# Mutating an antibody Fv against enamine/imine deaminase

The starting design is an antibody Fv modelled across a helical face of an enamine/imine deaminase from Pseudomonadota, reaching the loops on either side. Nothing here is measured at the bench: both the structures and the effect of each mutation are computed. Residues are numbered sequentially along each chain, not by an antibody scheme.

Target: MQSIQSNLAPSAIGTYSQAIRCGNTVYLSGQIPLDPETMQLCSDEIRMQINQVFDNLAAVCEAAGGSLANLVKLTVYLTDLNHFPLVNEAMARYFAEPYPARAAIGVSALPRGAQVEIEGIMVLPANE

Starting design: VH: QVQLQESGPGLVKPSQTLSLTCSFSGFSLSTEVVDVGWIRQPSGKGLEWLAYINQVDYKFYNPSLKSRLTISKDTSKNQVSLKITSVTAADTAVYFCARTRFSRLNYWGQGTLVTVSS VL: DIQMTQSTSSLSASVGDRVTITCRASQRIDKGLAWYQQKPGKAVKLLIYYASNLKSGVPSRFSGSGSGTDYTLTISSLQQEDFATYFCQQVFSEPWTFGQGTKLEIK

Predicted structure:
């Protein structure tokens, strides 16, 4: 298995990798809306947070040799499920059909006071 | 280095169609999550977003001009094009191509002047 | 549409001065704000994104602050190359609108 790292996504600051590749499958760590340059939340506003999370995931996908188009599964964690329609709005701007498989789950809290976290699974084309 | 360069006709007669092309380098609109589009500035006036397009072909058009605007991309050539139909003197402006991502990742071209005159 | 107001259209200052330029939004934009520098014949240059984050390569004498509806750009010690027009822009809601600009001139 291979670790994946991008300087264009928030650095891993603990016992985890930004992503791990096994064969043609890449498992991405959950992203919270940190600005990769400041390592602080980009904003208090939920729409800006959602956009930053997808930008962070995109950077990791690119470091893995693909793009967001290679994501097949996403899990969305929200501290307020009333924000789920805003995730739908954002995804229409980040993904073309067919959309990745998706779950959305309400949680009591996320790291650093984030309102959203998203993790995913990529599948890359067979072979090098 | 990210670079954007506008190309336009300089002079266009009223009622004709204005066509603009943005050629860019240092990024790709096939894979990178950014918006590329057009901003204009009439002489001595403010800046106004006209339209933009992203990697998944999502398009935004300024509602005040929407019926006259068409934006498109050619990812193999790293180009984004804008057409404005039925131009009048009010369309005289400097036209900028810009790449952006909610103010992050923002770069502008130098702009190209378009004059609408008989 | 969200209107962005820069109440000062022109500002005179000398090299070495501390300069503050203000921008007000017609509704809360929650740090969805950018500052740009424009010089004649040059590409417009981003200075500050998300209200306070300095873009890589921009001198540290530039800073941004504010929240809600009220935002400022500060130049701590003005240099000769800083005489330009400065625009704010909100990126909170489409259409992304600009302030009318503040021209910084040599006193």
């Amino acid at each position: 298995m291979q670790s994946i790292q991008s300087n264009l996504a928030p650095s891993a600051i603990g016992t985890y990798s930004q992503a791990i590749r096994c064969g043609n499958t890449v498992y991405l760590s959950g992203q919270i809306p940190l600005d990769p340059e400041t390592m602080q939340l980009c904003s208090d506003e939920i729409r800006m947070q959602i956009n930053q999370v997808f930008d962070n995931l995109a950077a990791v996908c690119e470091a893995a040799g693909g793009s967001l188009a290679n994501l097949v599964k996403l899990t969305v964690y929200l501290t307020d499920l009333n924000h789920f329609p805003l995730v739908n709005e954002a995804m229409a701007r980040y993904f073309a059909e067919p959309y990745p498989a998706r779950a959305a789950i309400g949680v009591s809290a996320l790291p650093r006071g984030a309102q959203v976290e998203i993790e995913g699974i990529m599948v890359l084309p067979a072979n090098e | 280095q990210v670079q954007l360069q506008e190309s336009g006709p300089g002079l266009v007669k009223p009622s004709q169609t204005l066509s603009l092309t943005c050629s860019f380098s240092g990024f790709s609109l096939s894979t990178e999550v950014v918006d590329v589009g057009w901003i204009r500035q009439p002489s001595g006036k403010g800046l106004e977003w006209l339209a933009y397009i992203n990697q998944v072909d999502y398009k935004f058009y300024n509602p005040s001009l929407k019926s006259r605007l068409t934006i498109s991309k050619d990812t193999s050539k790293n180009q984004v094009s804008l057409k404005i139909t039925s131009v009048t003197a009010a369309d005289t402006a400097v036209y900028f191509c810009a790449r952006t991502r909610f103010s992050r990742l923002n770069y502008w071209g130098q702009g190209t002047l378009v004059t609408v005159s008989s | 549409d969200i209107q962005m107001t820069q109440s000062t259209s022109s500002l005179s200052a000398s090299v070495g001065d501390r300069v503050t330029i203000t921008c007000r939004a017609s509704q809360r934009i929650d740090k969805g704000l950018a500052w740009y520098q424009q010089k004649p014949g040059k590409a417009v240059k981003l200075l500050i994104y998300y209200a306070s984050n300095l873009k890589s390569g921009v001198p540290s004498r530039f800073s941004g602050s504010g929240s809600g509806t009220d935002y400022t750009l500060t130049i701590s010690s003005l240099q000769q190359e800083d005489f330009a027009t400065y625009f704010c822009q909100q990126v909170f809601s489409e259409p992304w609108t600009f302030g009318q600009g503040t021209k910084l001139e040599i006193k």

CDR-H3 takes the middle of the site, with heavy-chain Arg101 and Arg104 forming salt bridges to target Asp55 and heavy-chain Phe102 resting on target Asn51. Heavy-chain Val33 sits against target Ala58, Leu68 and Tyr94. In CDR-H2, heavy-chain Asn54, Val56 and Tyr58 cover the target from Arg93 to Ala96.

On the other flank, light-chain Tyr49 and Asn53 hydrogen-bond to target Asp35, while light-chain Asp30, Tyr50 and Phe92 meet the target between Cys42 and Met48. Light-chain Glu94 pairs with target Arg93. Each design below is compared with the parent sequence, the best one up to that point.

## 1. Heavy-chain Val33→Ala/Phe60→Leu and light-chain Asn53→Thr

With heavy-chain Val33→Ala/Phe60→Leu and light-chain Asn53→Thr, computed binding goes down. The alanine only grazes target Ala58 and Glu62, giving up valine's hydrophobic packing, and the threonine loses the hydrogen bond to target Asp35. Heavy-chain position 60 has no lasting contact either way.

Elsewhere, heavy-chain Arg101 gains a salt bridge to target Glu62, while heavy-chain Arg104 loses its bridge to target Asp55. The losses plausibly outweigh the gains, but no single mutation can be blamed. The parent sequence stays.

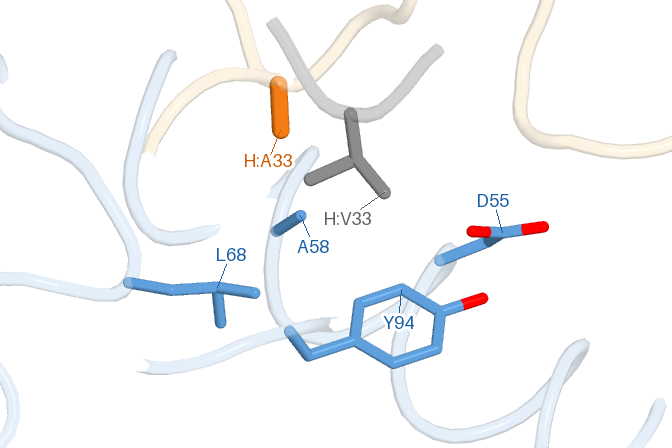
Heavy-chain Val33→Ala, with the old side chain in gray, the new one in orange, and target Asp55, Ala58, Leu68 and Tyr94 in blue. Dashes in these pictures mark polar contacts in a single prediction; the text counts only contacts that most of the models share.

## 2. Heavy-chain Asn54→Trp

Heavy-chain Asn54→Trp comes out behind in the prediction and is dropped. The CDR-H2 asparagine hydrogen-bonds to the backbone of target Arg93, whereas tryptophan lies against target Arg93 and Tyr94 without that bond. The CDR-H3 arginines also lose part of their hold on target Asp55. The bulky ring probably shifts the fit, and its packing does not appear to repay the cost.

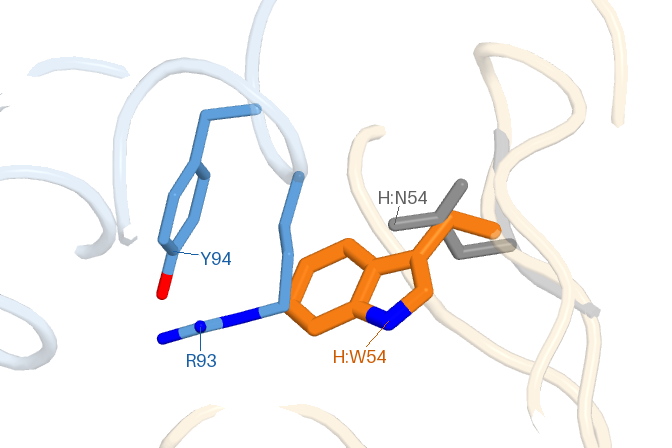
Heavy-chain Asn54→Trp beside target Arg93 and Tyr94.

## 3. Heavy-chain Val33→Ala/Phe102→Ser/Ser103→Gln

Computed binding goes up with heavy-chain Val33→Ala/Phe102→Ser/Ser103→Gln, and this becomes the parent sequence. Where phenylalanine leaned on target Asn51, heavy-chain Ser102 hydrogen-bonds to target Asp55 through both backbone and side chain, a natural arrangement around a carboxylate. Heavy-chain Ala33 exchanges valine's packing for a backbone hydrogen bond to target Glu62. Heavy-chain Gln103 brushes target Met48 and Asn51, where serine had no regular partner.

Heavy-chain Arg101 gains a salt bridge to target Glu62, and heavy-chain Arg104 leaves target Asp55. The smaller residues may let the loops settle against this acidic helix. The credit belongs to the set, however, since the same alanine is also part of design 1, which falls behind.

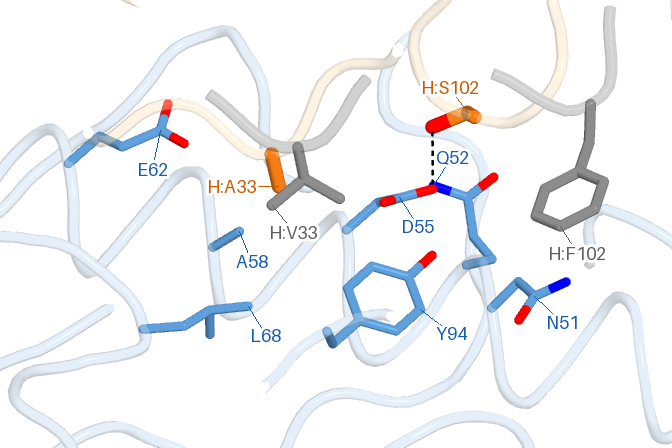
Heavy-chain Val33→Ala/Phe102→Ser, with target residues including Asn51, Asp55, Glu62 and Tyr94.

## 4. Heavy-chain Arg101→Ile/Ser102→Arg/Arg104→Tyr

Heavy-chain Arg101→Ile/Ser102→Arg/Arg104→Tyr sends computed binding sharply down and is discarded. In the parent sequence, these CDR-H3 residues each face an acid: Arg101 pairs with target Glu62, Ser102 with target Asp55, and Arg104 with target Asp35. The mutant cannot be placed reliably on the target, so its contacts are unknown. Removing this polar network all at once is the likely cause, and an arginine at a new position does not rescue it.

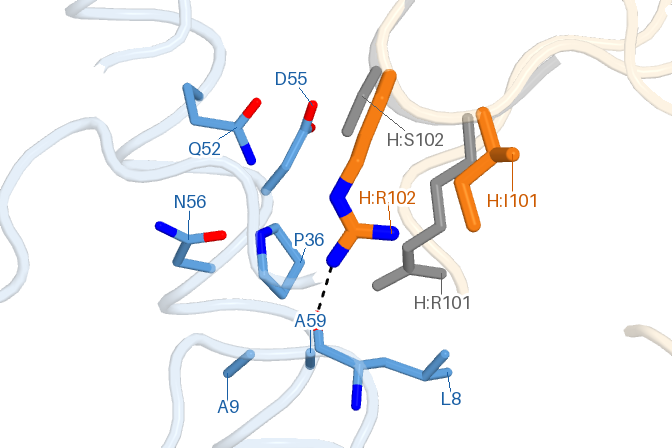
Heavy-chain Arg101→Ile/Ser102→Arg, with target residues including Gln52, Asp55, Asn56 and Ala59.

## 5. Heavy-chain Phe60→Glu

Heavy-chain Phe60→Glu leaves computed binding about level and is not kept. Neither side chain at this CDR-H2 position consistently reaches the target, which may be why so drastic a change in chemistry matters so little. Farther off, heavy-chain Ala33 gains packing against target Tyr94, and light-chain Asp30 loosens its hold on target Glu45.

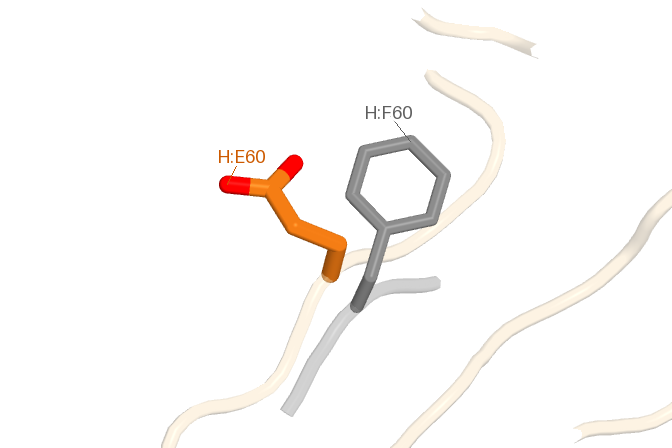
Heavy-chain Phe60→Glu, with no target residue near enough to draw.

## 6. Heavy-chain Ser102→Asn

With heavy-chain Ser102→Asn, the prediction hardly moves. Serine's hydrogen bonds to target Asp55 give way to packing against that residue and a hydrogen bond to target Gln52. One small polar side chain seems able to stand in for another by finding a neighboring partner on the helix. The parent sequence keeps serine.

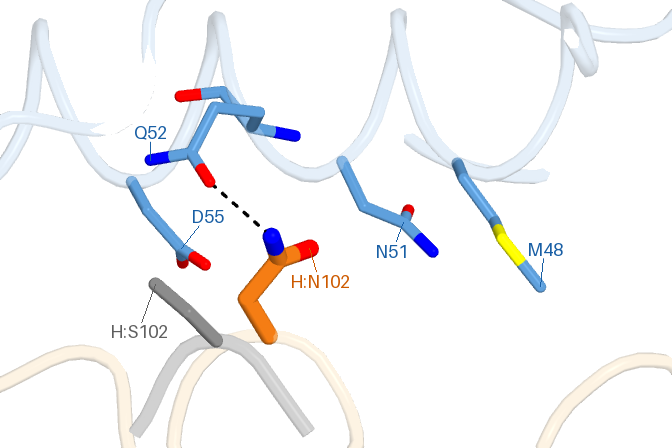
Heavy-chain Ser102→Asn among target Met48, Asn51, Gln52 and Asp55.

## 7. Heavy-chain Asp35→Tyr

Heavy-chain Asp35→Tyr comes out ahead in the prediction and is carried forward. This CDR-H1 aspartate has no lasting target contact, and the tyrosine only just reaches target Arg93. Heavy-chain Ala33 gains packing against target Tyr94 as light-chain Asp30 loosens from target Glu45, but the same shifts bring no benefit in design 5. The contacts therefore do not explain the gain well. The ring might fill space or support the neighboring loops.

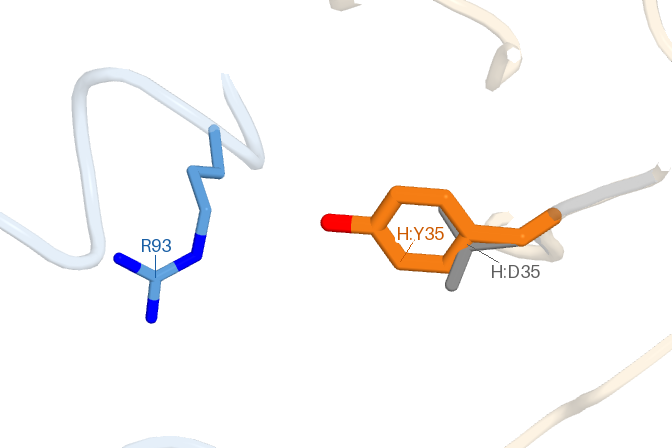
Heavy-chain Asp35→Tyr near target Arg93.

## 8. Heavy-chain Arg104→Lys

Computed binding is essentially unchanged by heavy-chain Arg104→Lys. Lysine preserves the salt bridge from CDR-H3 to target Asp35, suggesting that a positive charge on a long side chain is enough here, without arginine's particular geometry. Arginine stays in the parent sequence.

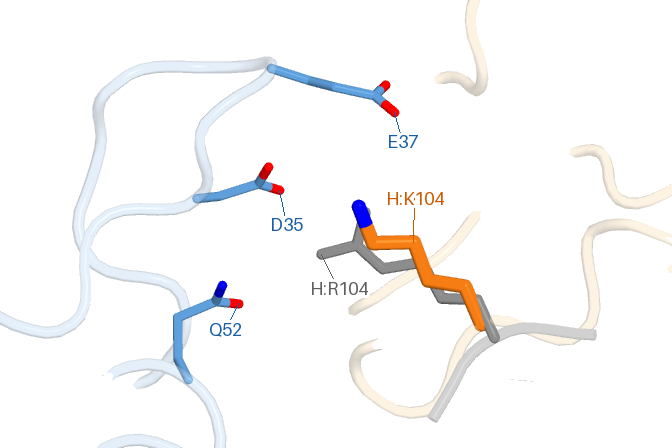
Heavy-chain Arg104→Lys with target Asp35, Glu37 and Gln52.

## 9. Heavy-chain Glu32→Asn

Heavy-chain Glu32→Asn roughly ties with the parent sequence in the prediction and is not adopted. The CDR-H1 glutamate lies against target Glu62, acid beside acid, and asparagine replaces that repulsion with a hydrogen bond. This looks favorable, but heavy-chain Ala33 next door loses its packing against target Tyr94. The effects may cancel, or the repulsion may cost little to begin with.

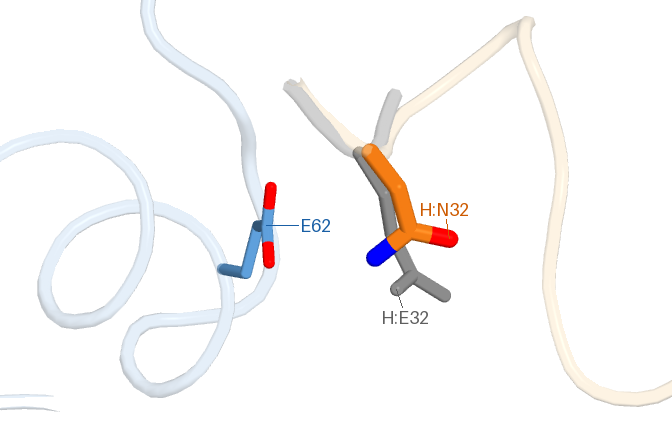
Heavy-chain Glu32→Asn beside target Glu62.

## 10. Heavy-chain Gln103→Asn and light-chain Asp30→Ser/Asn53→Thr

Combining heavy-chain Gln103→Asn with light-chain Asp30→Ser/Asn53→Thr leaves computed binding much as it is. In CDR-L1, serine firms up aspartate's faint contacts, making a backbone hydrogen bond to target Ser43 and resting against target Glu45. In CDR-L2, threonine touches target Thr38 more lightly than asparagine does, while heavy-chain Asn103 merely skims target Asn51. These look like small trades at the rim, and none is carried forward.

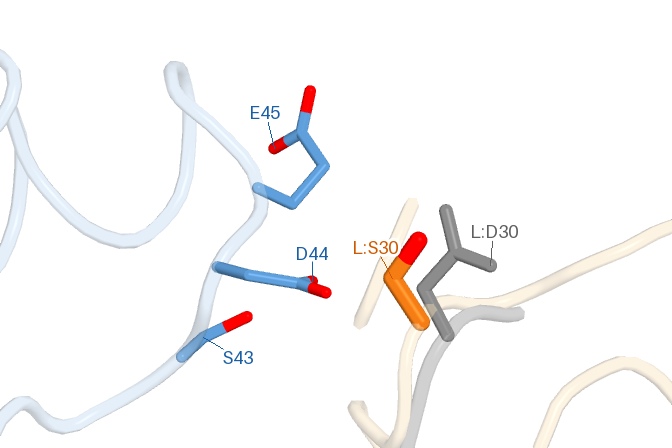
Light-chain Asp30→Ser alongside target Ser43, Asp44 and Glu45.

## 11. Heavy-chain Val56→Leu/Ser102→Thr and light-chain Gly32→Pro

Heavy-chain Val56→Leu/Ser102→Thr with light-chain Gly32→Pro comes out far behind in the prediction, so the parent sequence stands. Leucine keeps target Tyr94 and Phe95 but loses Ala96. Threonine retains a side-chain hydrogen bond to target Asp55 and meets target Asn51, but the backbone hydrogen bond disappears.

Proline presses on target Met48, which glycine only grazes, and light-chain Tyr50 loses its contact with that methionine. Light-chain Asp30 also ends up near the like-charged target Asp44. Replacing flexible glycine with rigid proline could distort CDR-L1, though the mutations' effects cannot be separated.

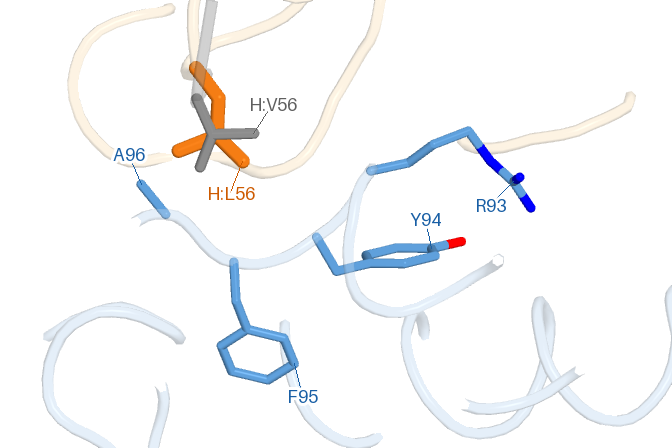
Heavy-chain Val56→Leu with target Arg93, Tyr94, Phe95 and Ala96.

## 12. Heavy-chain Glu32→Leu

Heavy-chain Glu32→Leu makes no clear difference to computed binding and is not retained. Leucine lies against target Glu62 without the charge repulsion. Heavy-chain Arg101 gains packing against target Asp55, while heavy-chain Ala33 again loses target Tyr94. With acidic, polar and hydrophobic residues faring alike, this position seems permissive.

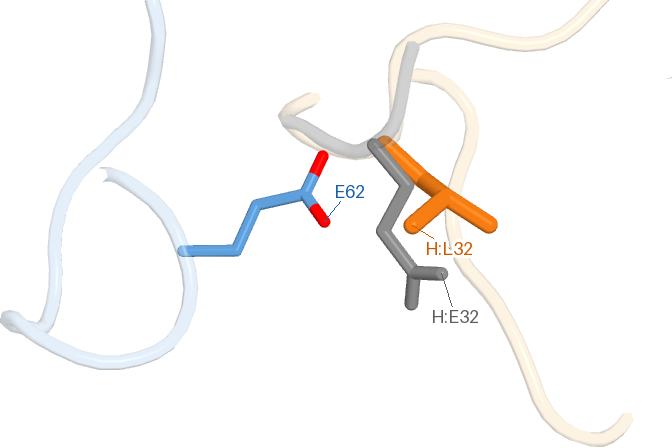
Heavy-chain Glu32→Leu next to target Glu62.

## 13. Heavy-chain Gln103→Val

The prediction stays about even for heavy-chain Gln103→Val. Valine gives up glutamine's glancing contacts with target Met48 and Asn51. Heavy-chain Ser102 loses its backbone hydrogen bond to target Asp55, perhaps offset by one gained between light-chain Asn53 and target Asp35. Losing that backbone bond is thus unlikely to explain design 11 on its own. The parent sequence is unchanged.

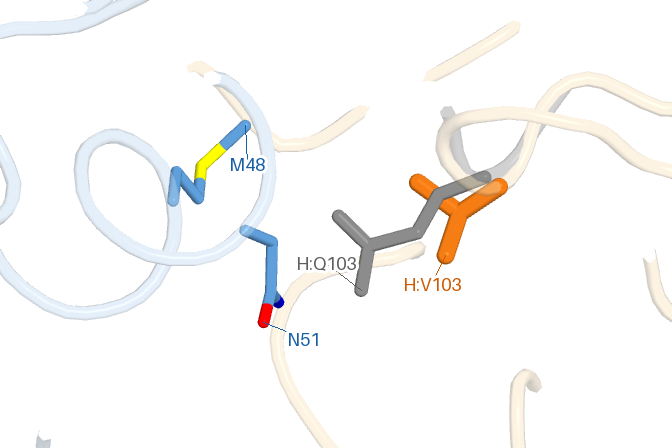
Heavy-chain Gln103→Val near target Met48 and Asn51.

## 14. Light-chain Val91→Tyr

With light-chain Val91→Tyr, computed binding goes up, and the mutation is kept. The CDR-L3 valine has no lasting contact with the target, whereas tyrosine reaches target Met48. Aromatic rings pack well against methionine's polarizable side chain, which plausibly contributes here. Light-chain Tyr50 also gains contact with target Ser43 and a hydrogen bond to the backbone of target Asp44, so part of the benefit may be indirect.

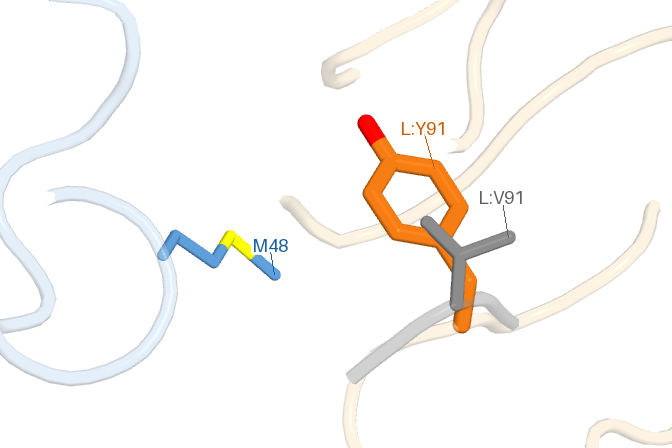
Light-chain Val91→Tyr beside target Met48.

## The resulting design and what the target favors

Design 14 is the best overall and comes out far ahead of the start in the prediction, with a confidently modelled interface. It carries heavy-chain Val33→Ala/Asp35→Tyr/Phe102→Ser/Ser103→Gln and light-chain Val91→Tyr.

Final design: VH: QVQLQESGPGLVKPSQTLSLTCSFSGFSLSTEAVYVGWIRQPSGKGLEWLAYINQVDYKFYNPSLKSRLTISKDTSKNQVSLKITSVTAADTAVYFCARTRSQRLNYWGQGTLVTVSS VL: DIQMTQSTSSLSASVGDRVTITCRASQRIDKGLAWYQQKPGKAVKLLIYYASNLKSGVPSRFSGSGSGTDYTLTISSLQQEDFATYFCQQYFSEPWTFGQGTKLEIK

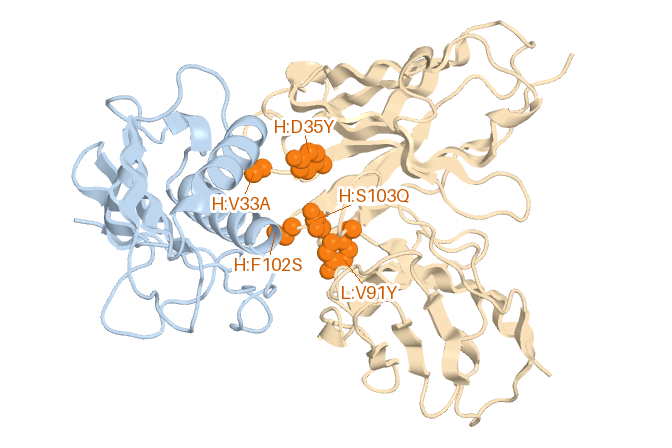
The whole final complex, with the target in pale blue, the binder in pale orange and the side chains that differ from the start as orange spheres.

The predictions favor a CDR-H3 that complements the target's acids. On the heavy chain, that means arginine at 101 for target Glu62, a small polar serine or asparagine at 102 by target Asp55, and arginine or lysine at 104 for target Asp35. Heavy-chain Ala33 offers its backbone to target Glu62, though it is favored only in combination with the CDR-H3 mutations of design 3.

Around this center, the favored design keeps heavy-chain Asn54 bonded to the backbone of target Arg93, with heavy-chain Val56 and Tyr58 packed alongside. Light-chain aromatics hold the other flank: Tyr49 at target Asp35, Tyr50 at target Ser43 and Asp44, Tyr91 at target Met48 and Phe92 at target Glu45. The tyrosines at light-chain 91 and heavy-chain 35 are the only mutations that raise computed binding on their own, while heavy-chain positions 32, 60 and 103 tolerate varied chemistry.

The predictions argue against a bulky ring at heavy-chain 54 and against stripping CDR-H3 of its partners for the target's acids. They also disfavor light-chain Pro32 together with heavy-chain Leu56 and Thr102.